The target was the phage head closure protein of Jeotgalibaca porci, possibly a single domain of it.

Target sequence: MALKFKIPIRIEKINRRTEDWEPYIDQLRANINKKRTDNEYLDAGAVQTRRTLVFEVRYQPLLNEISHEAQLFRIMYDGGEYQIVDYDDFQERHKVVKLLGVHV

Starting nanobody, numbered sequentially along the chain: QVKLQQSGGGLVQPGGSLRLSCAASESLSNFEYMGWYRQAPGNQRELVATIQRSGTTYYADSVKGRFTISRDNAKNTVYLQMNNLEPGDTAVYYCNLFDDGDDMDFADYWGQGTQVTVSS

Folding the sequences together gives this model.
Amino acid sequence: MALKFKIPIRIEKINRRTEDWEPYIDQLRANINKKRTDNEYLDAGAVQTRRTLVFEVRYQPLLNEISHEAQLFRIMYDGGEYQIVDYDDFQERHKVVKLLGVHV
Amino acid sequence: QVKLQQSGGGLVQPGGSLRLSCAASESLSNFEYMGWYRQAPGNQRELVATIQRSGTTYYADSVKGRFTISRDNAKNTVYLQMNNLEPGDTAVYYCNLFDDGDDMDFADYWGQGTQVTVSS
């Protein structure tokens, strides 16, 4: 039962005009878990497997934009870039949000 | 509870300017970020601009270069300077302040909304 939401991450959003990534959330603390994926069975014949992480963060209103256009956002963590492919705010309770990130 | 009082909206012709204000009943240093949203009839509420405690700003693509978010910590007030207004900027504008809290009791606060109308 370790300390939750300890790991610093950043979220960036792509600027559609310049195609540059810009800061969106400067500092966000996350609990990070390896994805146990039901898709591992479907990927049995796949040539490549990308690292997938679940980033659990405390809700904040800025995260709502990600639920609409997740493809425009990425997570910067530990020198790596993670494309956000899913957003889950359990029952819209606005407590903990799960962001599914795939290493780019 | 934090109270937010908005002012500064109105009717303006295209190309005009308005400044929206959002005065908070507490110090702005209590909030992780401050921002402005807008909602036109029939549309979802959309993010317009934010300023974080660090001073970092974000702007939606539709308003970049025309709108400026700022704050005056002495007056506990957040501003949105809107220049070169277009009919597509017509909406109710809401200010939003967010406090993430230390013990999982985070809260967001919303102003009452102010109408901005840009008509030719």
């Amino acid at each position: 039962m370790a300390l939750k939401f300890k790991i610093p991450i950043r979220i960036e959003k792509i600027n559609r005009r310049t195609e540059d990534w810009e800061p969106y959330i400067d500092q966000l603390r996350a609990n990070i878990n390896k994805k146990r994926t039901d898709n591992e069975y479907l990927d049995a014949g796949a040539v490549q497997t990308r690292r997938t992480l679940v980033f659990e963060v405390r809700y904040q209103p800025l995260l709502n934009e990600i639920s609409h256009e997740a493809q425009l956002f990425r997570i910067m963590y530990d020198g790596g870039e993670y494309q956000i492919v899913d957003y889950d705010d359990f029952q819209e309770r606005h407590k903990v949000v799960k962001l599914l990130g795939v290493h780019v | 509870q934090v109270k937010l009082q908005q002012s500064g909206g109105g009717l303006v012709q295209p190309g005009g300017s308005l400044r929206l204000s959002c005065a908070a009943s507490e110090s702005l240093s209590n909030f992780e970020y401050m921002g402005w949203y807008r909602q036109a009839p029939g549309n979802q509420r959309e993010l317009v601009a934010t300023i974080q405690r660090s001073g970092t700003t974000y702007y939606a693509d539709s308003v970049k270069g025309r709108f400026t978010i700022s704050r005056d910590n002495a007056k506990n007030t957040v501003y949105l300077q809107m220049n070169n207004l277009e009919p597509g900027d017509t909406a109710v504008y809401y200010c939003n302040l967010f406090d993430d809290g230390d013990d999982m009791d985070f809260a967001d606060y919303w102003g009452q909304g102010t109408q901005v109308t840009v008509s030719s």

All structures and effects described here were obtained by computation, and none was measured experimentally.

## Trial 1: Tyr33→Leu

Tyr33→Leu, in CDR1, was predicted to render the binder more potent at binding the target. The tyrosine had lain against target Gln60, Pro61 and Leu62 and hydrogen-bonded to the Leu62 backbone. Leucine kept only the packing with Pro61 and Leu62, while binder Gln52 also reached Leu62. A smaller side chain may have fitted this nonpolar helical patch more easily. The variant became the working design.

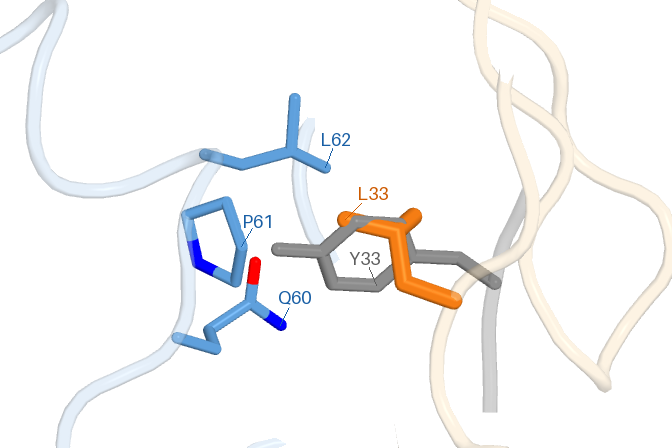
Tyr33→Leu beside target Gln60, Pro61 and Leu62, with the old side chain gray, the new one orange and the target's residues blue. Each close-up shows one of several predicted models, with close polar atoms joined by dashes; the description keeps to bonds found in a majority of the models.

## Trial 2: Glu32→Phe/Phe98→Val

Against the working design, Glu32→Phe/Phe98→Val was predicted to leave a far poorer binder. Glu32, in CDR1, had only grazed target Gln27, whereas Phe98, in CDR3, had covered target Tyr59, Gln60 and Pro61. The variant could not be placed confidently and was discarded. Loss of the broad ring at position 98 was a plausible cause, although neither substitution was tested alone.

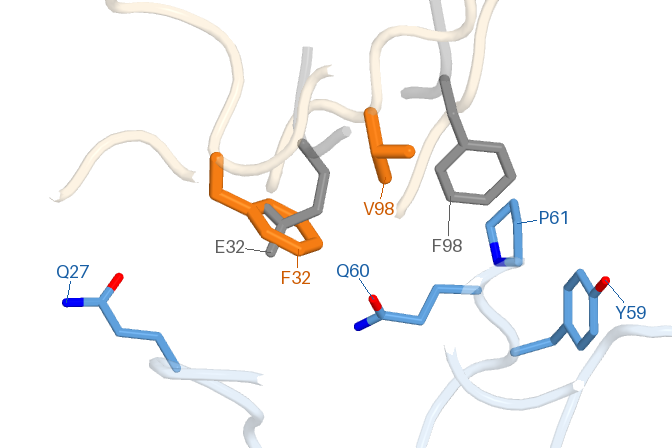
Phe98→Val and Glu32→Phe with target Gln27, Tyr59, Gln60 and Pro61.

## Trial 3: Thr50→Asp/Asp102→Gly

Thr50→Asp/Asp102→Gly was modeled next, and it appeared to impair binding severely. Thr50, in CDR2, had been in marginal contact with target Leu62, as had Asp102, in CDR3, with target Arg58. No reliable complex emerged, and the pair was dropped. A carboxylate beside leucine may have been costly to bury, or glycine may have loosened the loop.

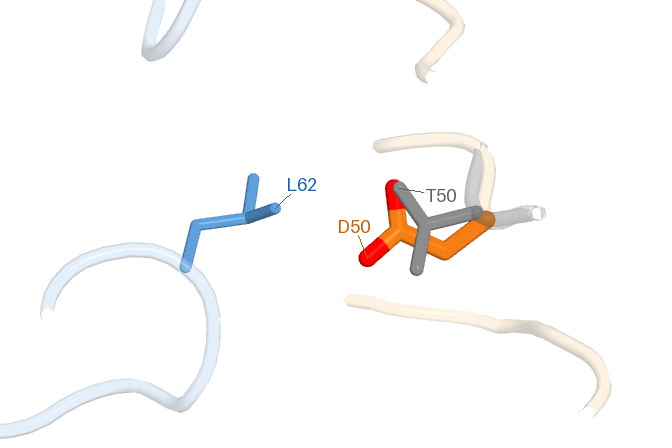
Thr50→Asp near target Leu62, with the variant superposed on the earlier design's pose.

## Trial 4: Glu32→Ile/Thr50→Tyr

Glu32→Ile/Thr50→Tyr rendered the binder neither more nor less potent in the prediction. Both original residues had scarcely reached the target. Ile32 now rested on target Gln60, as did binder Leu33, and Tyr50 lay against target Pro61 and Leu62. The patch thus seemed to accept a large uncharged side chain, but the added packing brought no net gain, and the pair was not retained.

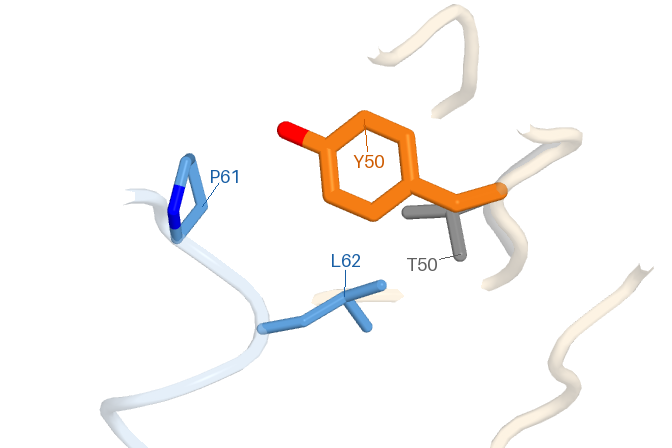
Thr50→Tyr beside target Pro61 and Leu62.

## Trial 5: Thr50→Glu/Phe98→Ile

Relative to the working design, Thr50→Glu/Phe98→Ile was predicted to give a much poorer binder. No trustworthy binding mode was found, and the variant was set aside. It combined two features of earlier losses: an acid facing target Leu62, and a branched aliphatic residue replacing the ring over target Tyr59, Gln60 and Pro61. Either or both could have been responsible.

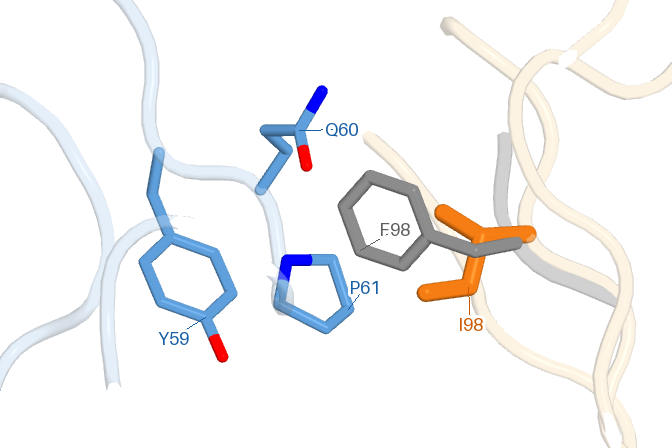
Phe98→Ile near target Tyr59, Gln60 and Pro61, with the variant superposed on the earlier design's pose.

## Trial 6: Met34→Leu

When Met34→Leu was modeled, it appeared to leave binding unaffected. Neither residue at this CDR1 position made lasting contact with the target. The side chain here usually points into the nanobody core, where one medium-sized hydrophobic residue can often replace another. The working design kept methionine.

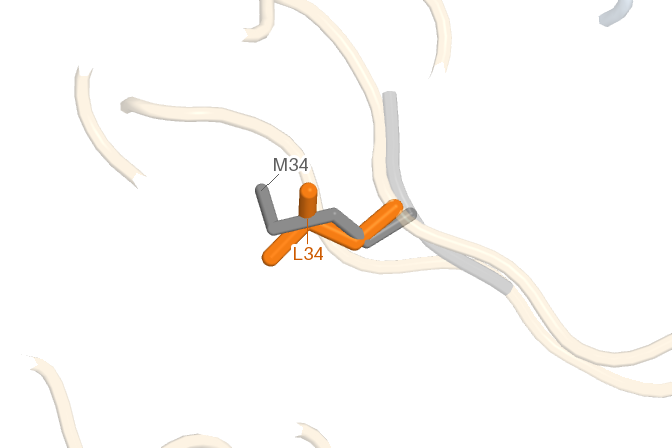
Met34→Leu, with no target residue close enough to be drawn.

## Trial 7: Gln52→Phe/Asp100→Tyr

Gln52→Phe/Asp100→Tyr was predicted to render the binder far less potent. Gln52, in CDR2, had hydrogen-bonded to the backbone of target Tyr24 and Asp26 and touched Leu62, while Asp100, in CDR3, had formed a salt bridge with target Arg58. The variant had no dependable placement and was rejected. Phenylalanine cannot supply those hydrogen bonds, nor tyrosine the charge, so two polar anchors were probably lost together.

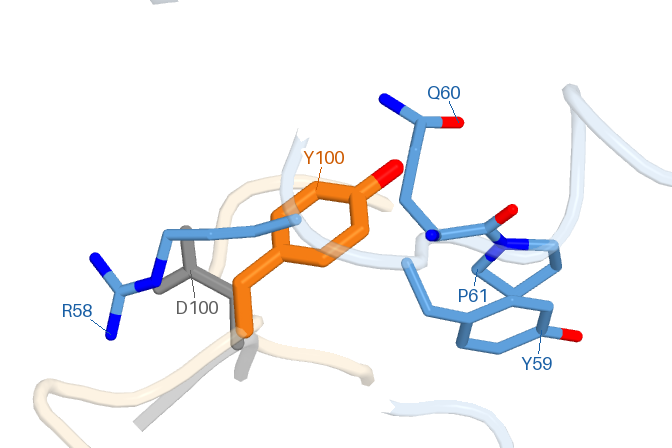
Asp100→Tyr near target Arg58, Tyr59, Gln60 and Pro61, with the variant superposed on the earlier design's pose.

## Trial 8: Asp103→Asn

Against the working design, Asp103→Asn was predicted to leave an essentially unchanged binder. Acid and amide alike only brushed target Arg58. The charge at this CDR3 position therefore seemed dispensable, perhaps because binder Asp100 already paired with the arginine. The substitution was not carried forward.

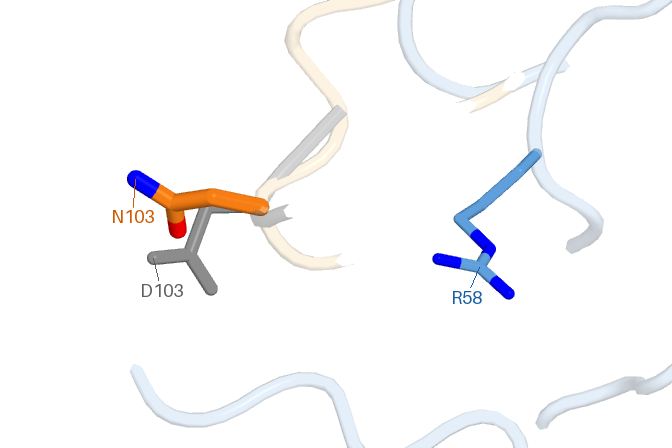
Asp103→Asn beside target Arg58.

## Trial 9: Asp102→Asn

In the model, Asp102→Asn appeared to have no appreciable effect on binding. The residue stayed at the fringe of target Arg58, suggesting that this charge also contributed little. Elsewhere, binder Gln52 exchanged its packing on target Leu62 for Ile25 and Asp26. The working design remained as it was.

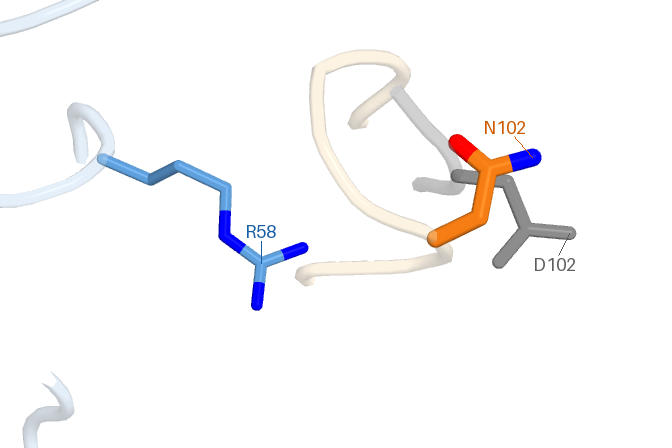
Asp102→Asn beside target Arg58.

## Trial 10: Asp102→Tyr

Asp102→Tyr rendered the binder less potent, according to the prediction. Where aspartate had skimmed target Arg58, tyrosine settled against target Arg29. Meanwhile, Arg58 lost both its salt bridge with binder Asp100 and its hydrogen bond to the backbone of binder Gly101. Since removing the charge had been harmless, the bulky ring had probably drawn CDR3 away from these interactions. It was not adopted.

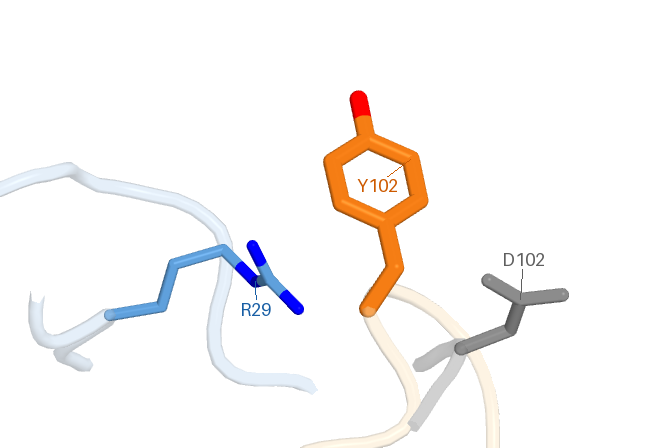
Asp102→Tyr beside target Arg29, with the old binder superposed on the new pose.

## Trial 11: Thr56→Tyr/Asp103→Gln

Compared with the working design, Thr56→Tyr/Asp103→Gln was predicted to yield a far poorer binder. Thr56, in CDR2, had nestled against target Asp26 and hydrogen-bonded to it, whereas Asp103 had hardly engaged target Arg58. No confident complex was obtained, and the pair was discarded. Replacing the short hydroxyl side chain with a large ring was the likelier cause, since position 103 had tolerated an amide, though glutamine itself was never tested alone.

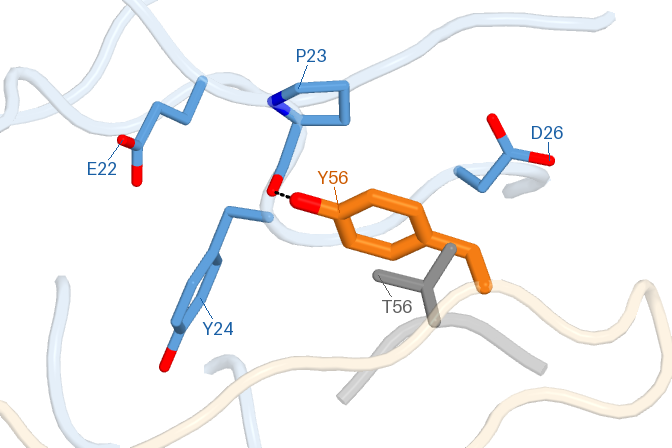
Thr56→Tyr near target Glu22, Pro23, Tyr24 and Asp26.

## Trial 12: Asp102→Ile

Asp102→Ile, when modeled, appeared to leave binding unaffected. Like aspartate, isoleucine made only glancing contact with target Arg58. Position 102 had now accepted an acid, an amide and an aliphatic residue, which suggested that size or shape, rather than hydrophobicity, had counted against tyrosine. Aspartate was kept.

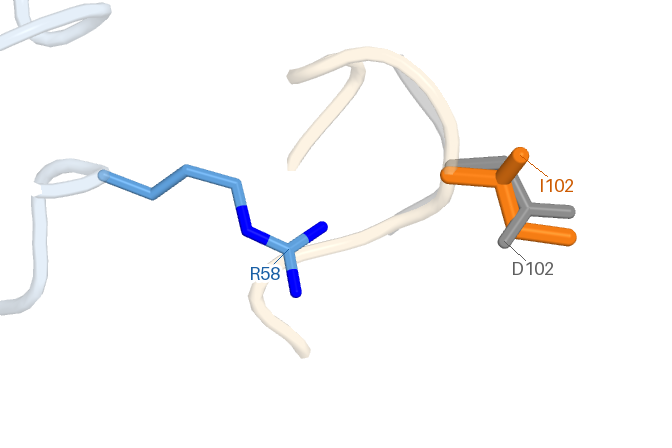
Asp102→Ile beside target Arg58.

## Trial 13: Leu33→Thr/Met34→Leu

Leu33→Thr/Met34→Leu was predicted to render the binder more potent. Leu33 had pressed against target Pro61 and Leu62, but threonine only lightly touched Gln60 and Leu62, and position 34 again lacked steady contact. Binder framework residues became more involved: Tyr37 packed against target Pro61 and hydrogen-bonded to the Leu62 backbone, and Leu47 met target Tyr24. In exchange, binder Gln52 left target Leu62, and binder Phe98 left target Tyr59 and Pro61.

Because Met34→Leu alone had been neutral, threonine was the likelier source of the gain. Shortening position 33 again may have let the target helix approach the framework. Both substitutions entered the working design.

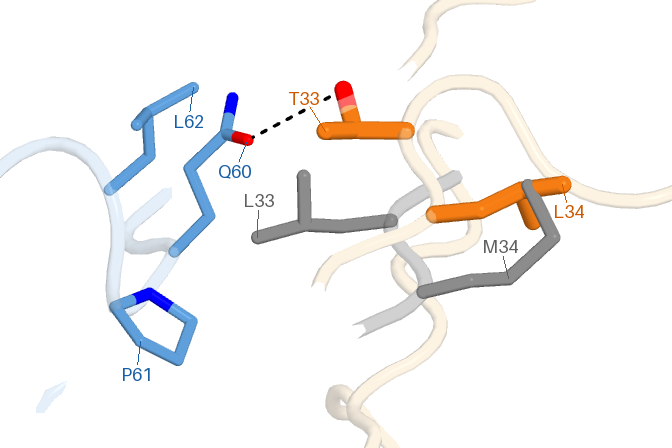
Leu33→Thr and Met34→Leu with target Gln60, Pro61 and Leu62.

## Trial 14: Leu28→Ile

Against the new working design, Leu28→Ile was predicted to leave the binder much the same. Neither isomer at this CDR1 position touched the target consistently, so the conservative exchange had little to alter at the interface. It was not retained.

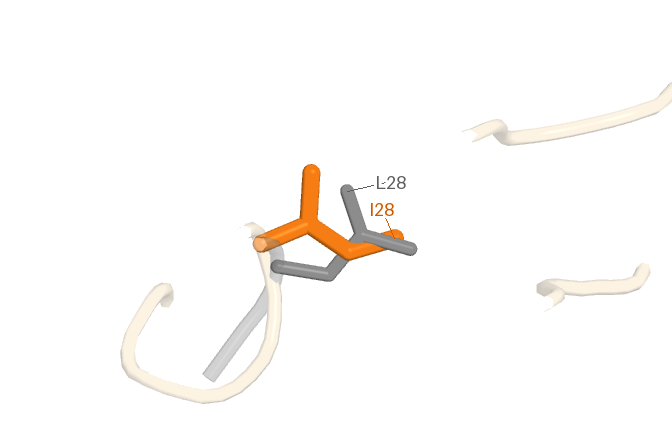
Leu28→Ile, with no target residue near enough to be shown.

## Trial 15: Asp108→Ser

Asp108→Ser, in CDR3, appeared to enhance binding in the model. The aspartate had lain against target Pro61, which serine scarcely reached, and binder Phe106 gained packing with target Tyr59 and Lys95. A proline ring offers a carboxylate no partner, so a smaller, neutral residue may have relieved an unfavorable contact and let the loop settle. The substitution joined the working design.

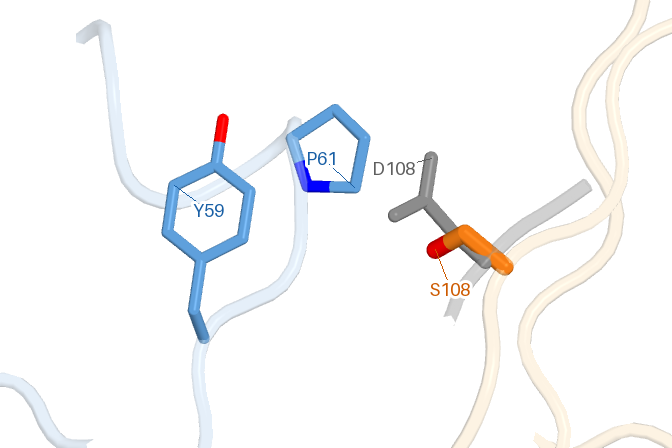
Asp108→Ser with target Tyr59 and Pro61.

## Trial 16: Phe98→Asn

Phe98→Asn was predicted to render the binder much less potent. The ring had rested on target Gln60, whereas asparagine made only faint contact with Gln60 and Pro61. The CDR3 bonds to target Arg58 also changed: the Asp100 salt bridge and Asp103 backbone hydrogen bond disappeared, and binder Asp99 formed both kinds of bond instead. Binder Asp102 gained a backbone hydrogen bond with target Phe5.

These new bonds evidently did not compensate, suggesting that Phe98 both packed against the target and held CDR3 in position. This agreed with the paired losses involving valine and isoleucine, and phenylalanine was kept.

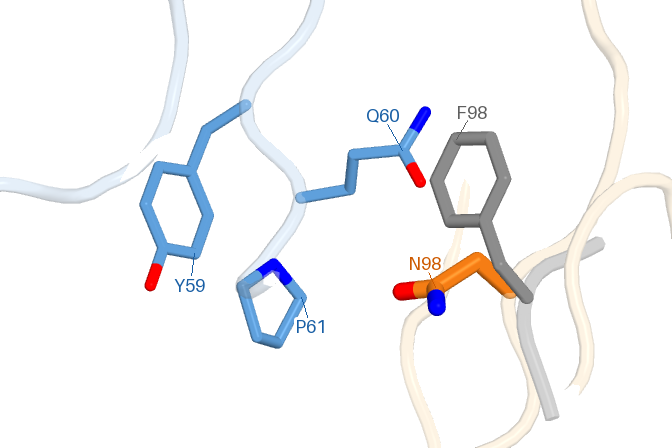
Phe98→Asn beside target Tyr59, Gln60 and Pro61.

## The final design and the target's preferences

The best design, from trial 15, differed from the start by Tyr33→Thr/Met34→Leu/Asp108→Ser. It was predicted to bind far better than the starting nanobody, with a confidently modeled interface.

Final sequence: QVKLQQSGGGLVQPGGSLRLSCAASESLSNFETLGWYRQAPGNQRELVATIQRSGTTYYADSVKGRFTISRDNAKNTVYLQMNNLEPGDTAVYYCNLFDDGDDMDFASYWGQGTQVTVSS

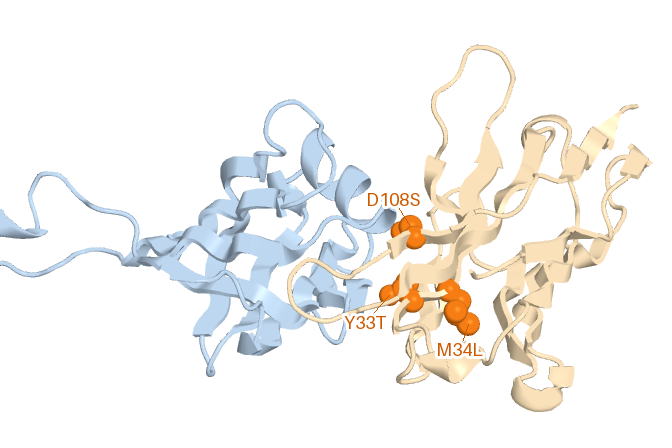
The whole final complex, with the target pale blue, the binder pale orange and side chains that differ from the start as orange spheres.

Around target Gln60, Pro61 and Leu62, the predictions favored aromatic packing by binder Phe98 and Tyr37, with small neutral residues at positions 33 and 108. In the final model, binder Thr33 hydrogen-bonded to Gln60, and binder Asn96 and Trp110 also flanked Pro61. Position 50 appeared to suit uncharged residues, either threonine or tyrosine.

The target segment around Tyr24 and Asp26 was held by compact hydrogen-bonding side chains at binder positions 52, 54 and 56. Nearby, and never varied, binder Tyr58 engaged target Lys13 and Tyr24, and binder Lys64 paired with target Glu22. Target Arg29 and Arg58 were met by an acid at binder position 100 and by the CDR3 backbone, while the hydrophobic binder residues Met104 and Phe106 covered the surface around target Phe5, Tyr59 and Lys95.

The predictions argued most directly against losing the ring at binder position 98 or adding one at 102. On the weaker evidence of paired substitutions, they also disfavored acids at position 50 and aromatic residues in place of the polar anchors at 52, 56 and 100.